Nanobody recognition of a HicB family antitoxin

This site on a HicB family antitoxin from a Chloroflexota bacterium mixes nonpolar and charged side chains across a helix, neighboring strands and loops. A binder must cover the oily surface without stranding charges or crowding its partner. Every structure and binding effect described here is computed, not measured.

Target: MMSDKKDLDFYMNLAYKAEMTPEEDGSGFNGEISLLKGCMAFGETIEDAYQSLIEIKRAWFEIALQRGWEIPVPSVEEVKTYSGKFNVRLPRYLHRELVEFAEREGTSLNQLVVALLAKGTGQSWPLETVVSSPSHQPS

Starting nanobody: QVQLQESGGGLVQAGGSLRLSCVASGRIPGIPFAVWFRQAPGKERKFVAAILESGTAYAESVKGRFTISRDNAKNTVHLQMNSLKPEDTAVYYCHSTDLEENTAYWGKGTQVTVSS

Backbone model:
């Protein structure tokens, strides 16, 4: 595993929960990442508070890494990252049927499987073209 | 109540130096996490340097030129700014957290102007 090292990019890509709390006097917002002690920021708008919080988070990690401190991470249950890749084992006949279906539809096996999985989960996925079909775009 | 006050700003020629101070008043037993930000006119506030206990971090644009330090006996954080450039011109803000009140404080800012 060549990139097993936990560096700045590793921690910045984890889904730390950021909480934004309006101040009672209406002056702005307090942002906090409570898992990282002292990682807080104030801003007059939510966006200002969030941008400052991200810079403070980056500094927090840089210092912790330089000092070799143990960095708290979100629990695996709370941090769910999905690559969009997984492996399945299929009966041989089903594998053949999917390949043949993709050829008839003029699409890749991968795009066909994505469309069928989306349909099965109650979503819609067009199968009409192969060329650079975008993924489903939930809002 | 914690109050933060910056000082040490002013007008300096390029290549010169300034030392900023941020003094915390009130009953904070040290400043656990202090951060300097700066804001140029019409721009967003940007990170400059941070100190957490004895660890430090710097924006890439100031590494090697600026040094952040802390004097806990005086409840003071310093930013030593050397080799100043016109692009360092900004209002500099000190930021600190108060873990007991679960909030953060900003100072009022101090103007730094670097003439070419």
């Amino acid at each position: 595993m060549m990139s097993d090292k936990k560096d700045l990019d590793f921690y910045m890509n984890l889904a730390y929960k950021a909480e934004m709390t309006p101040e009672e006097d209406g002056s702005g917002f307090n942002g906090e990442i409570s898992l990282l002690k002292g990682c807080m920021a104030f801003g007059e708008t939510i966006e200002d508070a969030y941008q400052s919080l991200i810079e403070i988070k980056r500094a927090w990690f840089e210092i912790a890494l330089q000092r070799g401190w143990e960095i708290p991470v979100p629990s695996v249950e709370e941090v769910k990252t999905y690559s969009g890749k997984f492996n399945v084992r299929l009966p041989r006949y089903l594998h053949r049927e999917l390949v043949e279906f993709a050829e008839r539809e003029g699409t890749s096996l991968n795009q066909l499987v994505v469309a069928l999985l989306a349909k099965g989960t109650g979503q819609s996925w067009p199968l009409e073209t192969v060329v650079s079909s975008p993924s489903h775009q939930p809002s | 109540q914690v109050q933060l006050q910056e000082s040490g700003g002013g007008l300096v020629q390029a290549g010169g130096s300034l030392r900023l101070s941020c003094v915390a008043s009130g009953r904070i037993p040290g400043i656990p996490f202090a951060v300097w930000f700066r804001q140029a006119p019409g721009k967003e506030r940007k990170f400059v340097a941070a100190i957490l206990e004895s660890g430090t971090a710097y924006a890439e644009s100031v590494k090697g030129r600026f040094t952040i330090s802390r004097d806990n006996a005086k409840n003071t954080v310093h930013l030593q700014m050397n080799s100043l450039k016109p692009e360092d011109t900004a209002v500099y803000y000190c930021h600190s957290t108060d873990l007991e009140e679960n909030t953060a404080y900003w100072g009022k800012g101090t103007q730094v102007t670097v003439s070419s």

Residues are numbered sequentially along each chain, not by an antibody scheme. Each design edits the baseline, the best nanobody so far.

1. The edits are A50R and L52R in CDR2, with T97A and N102G in CDR3. A50 grazes the target's A59 and I63, L52 packs against its W60, I63 and W69, T97 meets its G38 and M40, and N102 hydrogen-bonds to its E32. Grafting these onto the baseline greatly loosens the predicted grip. No reliable pose emerges. Two arginines may crowd a nonpolar patch, but the CDR3 edits could share the blame.

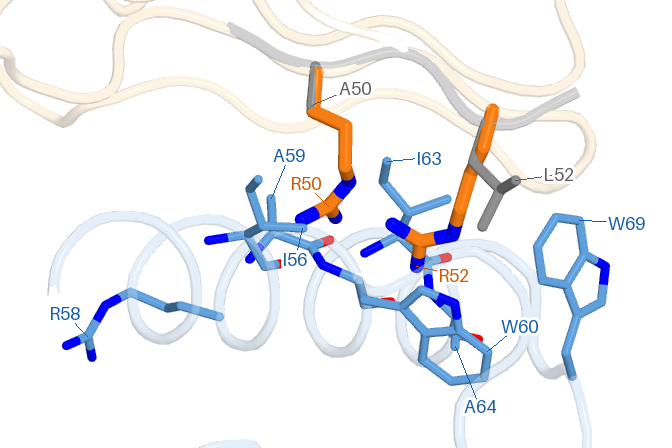
L52R and A50R near target A59, W60, I63 and W69, with old side chains gray, new ones orange and target residues blue. Here and below, any dashes link polar atoms that lie close in one sampled model; the text counts only contacts that most of the models share.

2. T56N replaces a CDR2 threonine that brushes the target's I63 and Q66. If it is introduced, the computed verdict is impairment. The pose becomes uncertain, which such light contacts do not explain.

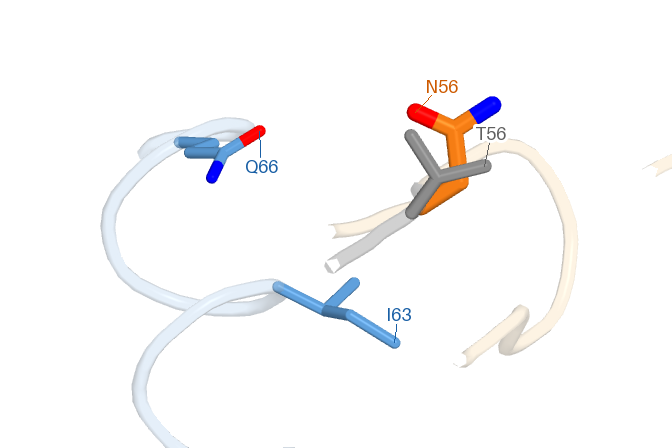
T56N beside target I63 and Q66.

3. L52F alters the leucine lying against the target's W60, I63 and W69. With it in place, predicted binding falls sharply. No dependable pose is found. Aromatic neighbors might seem inviting, but the rigid ring is probably too bulky.

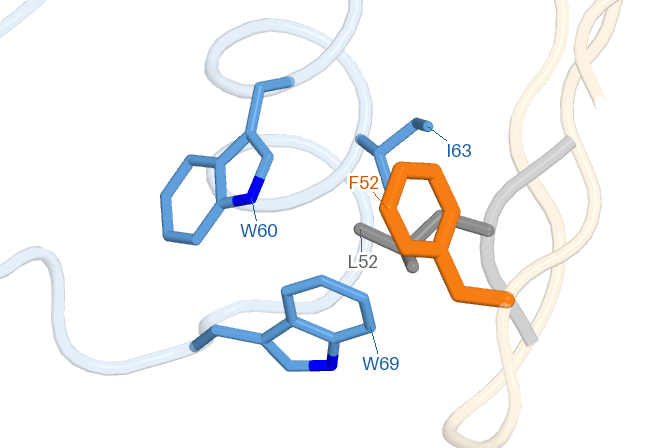
L52F with target W60, I63 and W69.

4. This design combines F33M, L52G, T56R and L99F. F33, in CDR1, packs against the target's G38, I56 and W60, and L52 covers the neighboring nonpolar patch. T56 skims the target's I63 and Q66, and L99 its K37, G38 and M40. The expectation is much weaker binding. The nanobody cannot be placed reliably. Lost packing at 33 and 52 is a plausible cause, though neither edit is isolated.

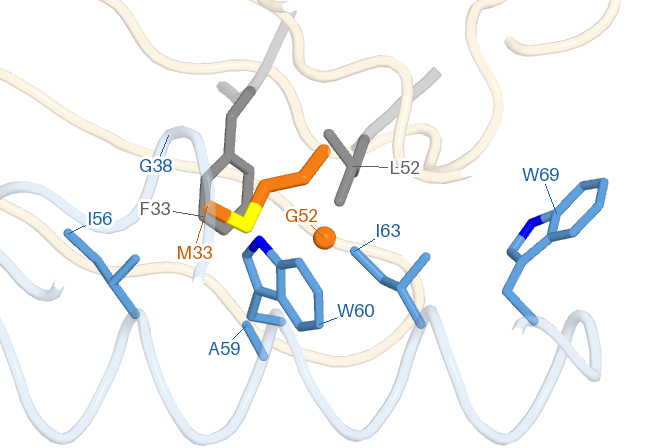
F33M and L52G with target G38, I56, W60, I63 and W69.

5. S54L replaces a CDR2 serine just within reach of the target's R67. With this edit included, the nanobody is predicted to track the baseline closely. Leucine touches R67 just as lightly, so its extra surface apparently finds nothing to bury. The baseline stands.

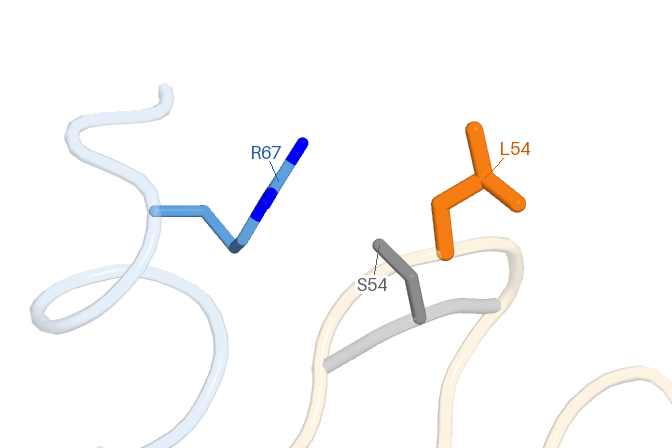
S54L near target R67.

6. A57M lengthens a CDR2 alanine packed against the target's E62 and I63. The edit greatly weakens modelled binding. No credible pose remains, suggesting room against the helix for a methyl group but little more.

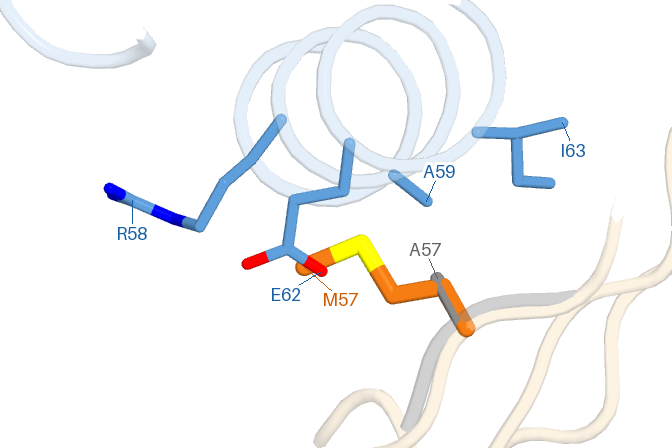
A57M with target A59, E62 and I63.

7. L52D puts a carboxylate where leucine meets the target's W60, I63 and W69. Grafting it onto the baseline improves the predicted grip. Aspartate forms a salt bridge with the target's R67. The framework also adjusts: F37 reaches the target's A59, and R45 hydrogen-bonds to its S52 and E55, while F33 leaves its I56 and W106 loses a hydrogen bond to its F42 backbone. A compact charge partner seems worth more here than leucine's packing. This design becomes the baseline.

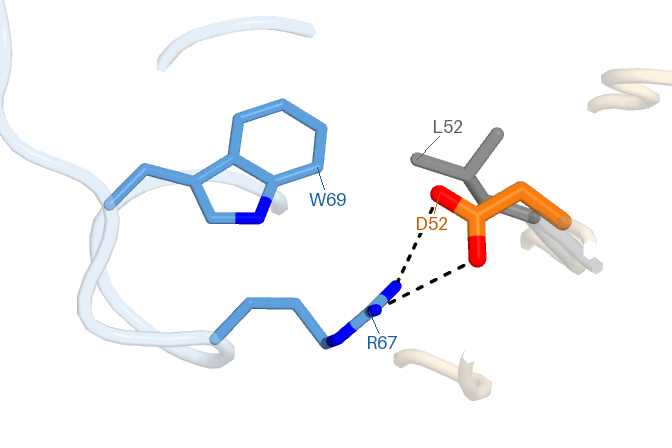
L52D with target R67 and W69.

8. G55L adds a side chain to a CDR2 glycine that grazes the target's R67. If it is introduced, the computed verdict is severe impairment. Leucine packs against the target's I63, Q66 and R67, but the pose shifts, parting the nanobody's F37 from target A59 and its R45 from target E55. The local gain probably wedges the framework out of position.

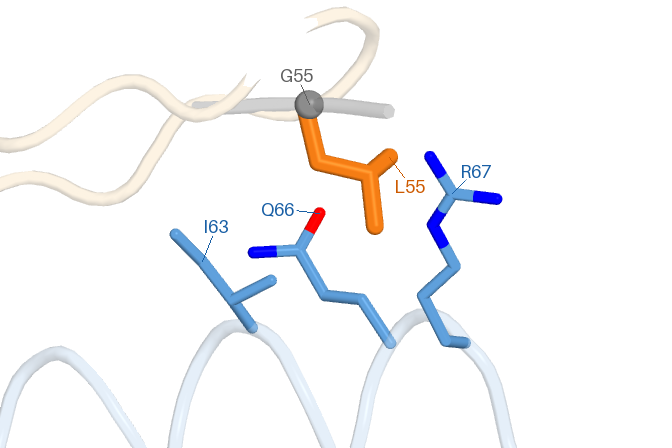
G55L with target I63, Q66 and R67.

9. L99K changes a CDR3 leucine that skims the target's K37, G38 and M40. With it in place, predicted binding stays level. Lysine makes no lasting contact, implying that leucine contributes little. The edit is not kept.

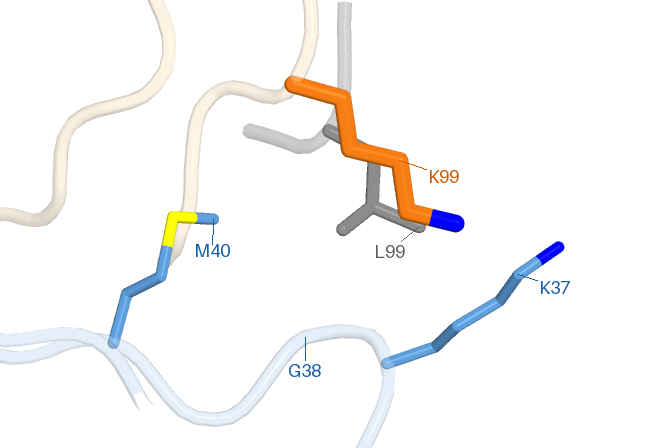
L99K near target K37, G38 and M40.

10. This design carries Y58Q, T97L, D98N and N102H. The backbone of Y58 hydrogen-bonds to the target's Q66. T97 packs against the target's M40, which D98 and N102 brush, and N102 also grazes its E32. The forecast is much weaker binding. No trustworthy pose results. Leucine may overfill the space beside M40, but the four effects cannot be separated.

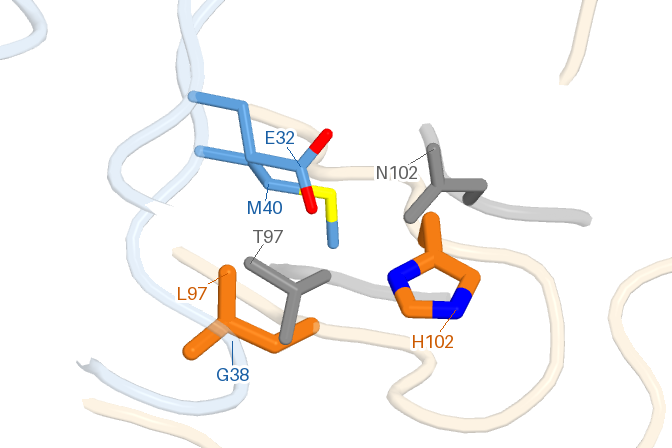
N102H and T97L with target E32, G38 and M40.

11. T56W enlarges the threonine now lightly touching the target's Q66 and R67. With it included, the nanobody is expected to underperform the baseline. Tryptophan gains no real packing, and framework R45 loses its hydrogen bonds to the target's S52 and E55. Since asparagine also fares worse, threonine's branched shape may help organize CDR2.

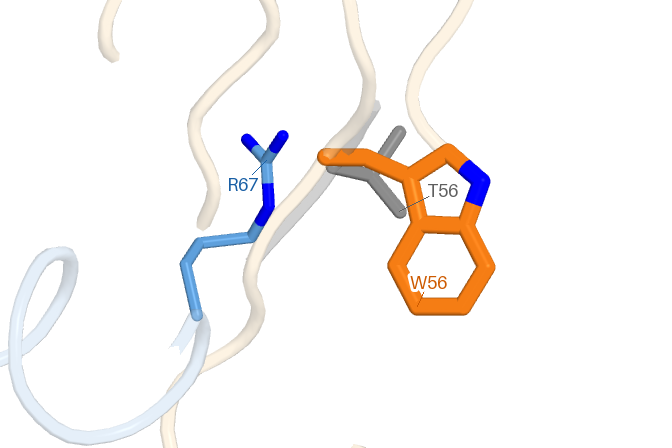
T56W near target R67.

12. The edits are G55K, Y58T, N102K and T103I. G55 lies by the target's R67, the Y58 backbone bonds to its Q66, N102 grazes its E32 and M40, and T103 grazes M40. Together the edits greatly weaken predicted binding. The pose is unresolved. Lysine at 55 could add charge repulsion to the crowding suspected with leucine, though no single edit can be blamed.

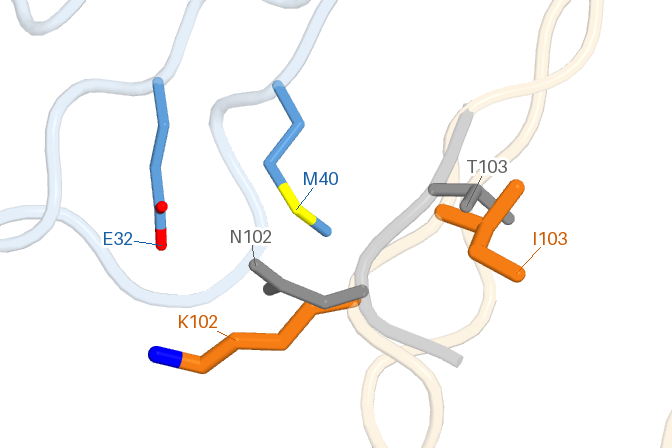
N102K and T103I with target E32 and M40.

13. N102R alone extends the asparagine that brushes the target's E32 and M40. Grafting it onto the baseline tightens the modelled grip. Arginine forms a salt bridge with E32, probably because it supplies both reach and opposite charge. Lysine, tried only alongside other edits, offers no fair comparison. This design is the new baseline.

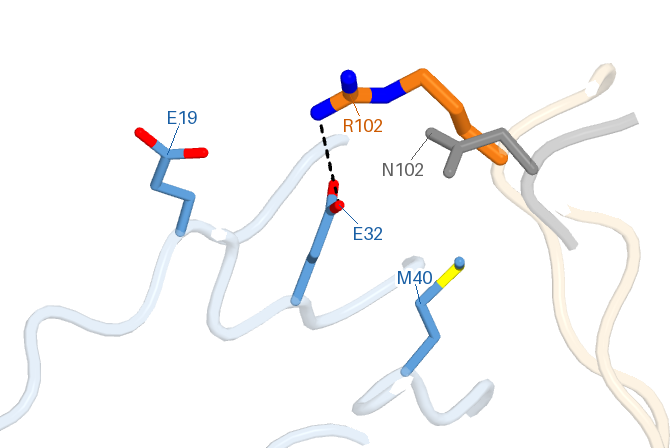
N102R with target E19, E32 and M40.

14. This design combines F33R, S54D, T97V and A104P. In the current baseline, F33 rests on the target's W69, S54 hydrogen-bonds to its R67, T97 skims its G38 and M40, and A104 packs against its M40 and A41. If all four are introduced, the computed verdict is improvement. R33 still meets W69, D54 makes a backbone hydrogen bond with R67, V97 packs against M40, and P104 additionally reaches the target's N30 and F42. The nanobody's R102 also settles onto M40, while its A57 and L99 lose packing on target R67 and K37, respectively. Fuller nonpolar coverage of the strands may explain the gain, but the credit is shared. All four edits enter the baseline.

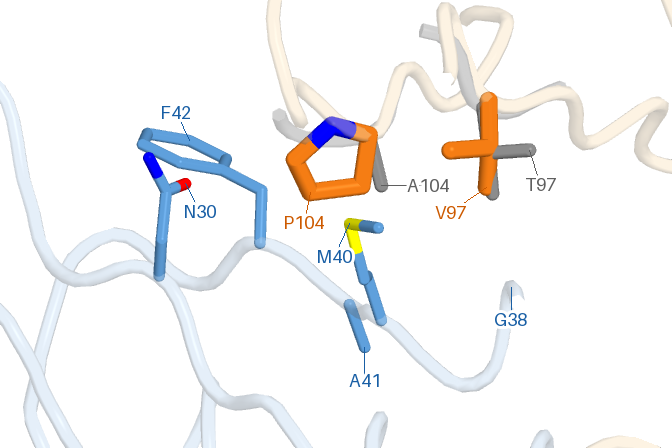
A104P and T97V with target N30, M40, A41 and F42.

15. I31L swaps a CDR1 residue that has no persistent target contact. With it in place, predicted binding holds steady. Leucine likewise stays clear, as might be expected of an isomer away from the interface. The baseline is retained.

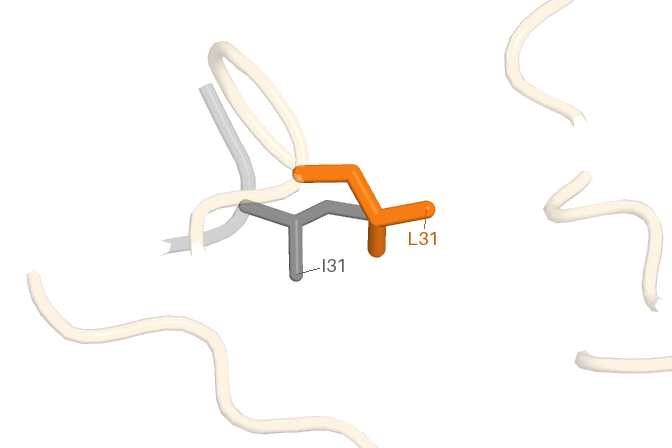
I31L, with no target residue close enough to draw.

16. The edits are P32D, R33F, L99Y and P104A. P32 makes no steady contact, R33 lies on the target's W69, L99 skims its K37, G38 and M40, and P104 covers its N30, M40, A41 and F42. The expectation is weaker binding. D32 stays clear, F33 packs against the target's G38, W60 and I63, and Y99 against its K37 and G38. However, A104 keeps only M40 and A41, and the nanobody's E44, R45 and D54 lose hydrogen bonds. These losses may outweigh the aromatic packing, though no edit is isolated.

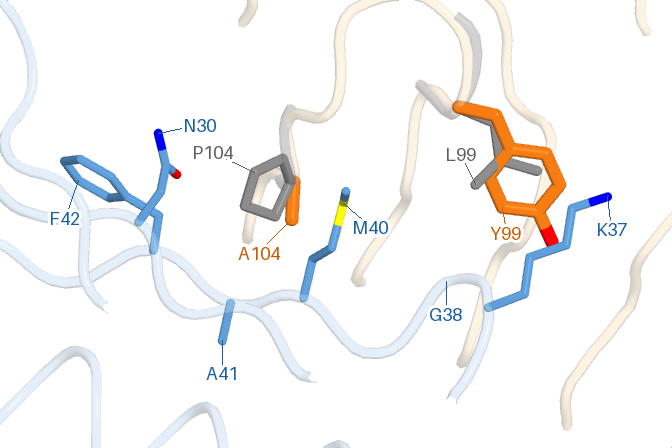
P104A and L99Y with target N30, K37, M40, A41 and F42.

The best nanobody is design 14, carrying F33R, L52D, S54D, T97V, N102R and A104P. It has a confidently modelled interface and is predicted to bind far better than the start.

Final nanobody: QVQLQESGGGLVQAGGSLRLSCVASGRIPGIPRAVWFRQAPGKERKFVAAIDEDGTAYAESVKGRFTISRDNAKNTVHLQMNSLKPEDTAVYYCHSVDLEERTPYWGKGTQVTVSS

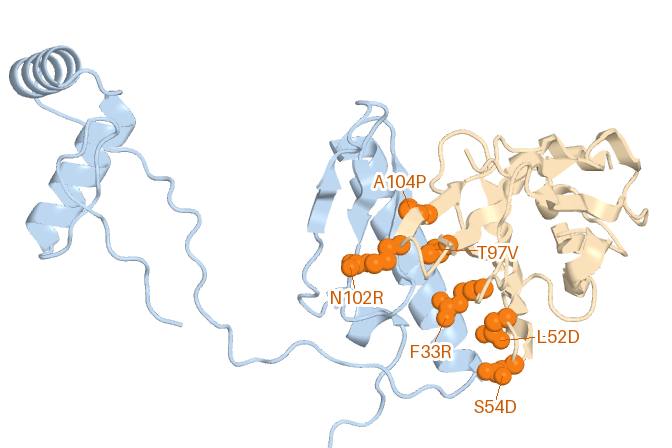
The final complex, with target pale blue, nanobody pale orange and side chains that differ from the start as orange spheres.

The predictions favor a close-fitting nonpolar center flanked by complementary charges. The clearest preferences are aspartate at nanobody position 52, facing target R67, and arginine at 102, facing target E32. Valine at 97 and proline at 104 cover the strand around target M40, although they, like R33 and D54, are supported only as a group. H95 hydrogen-bonds to that strand's backbone.

Along the target helix, the modelled interface relies on the nanobody's aromatic F37, F47 and W106 and small A50 and A57 to cover I56, A59 and I63. Its E44 and R45 pair with target R58 and E55, and its Y58 backbone bonds to target Q66. Nanobody positions 31, 54 and 99 tolerate the single swaps tried. The predictions favor keeping threonine at 56 and avoiding added bulk at 52, 55 and 57, where a larger side chain can disturb the whole pose.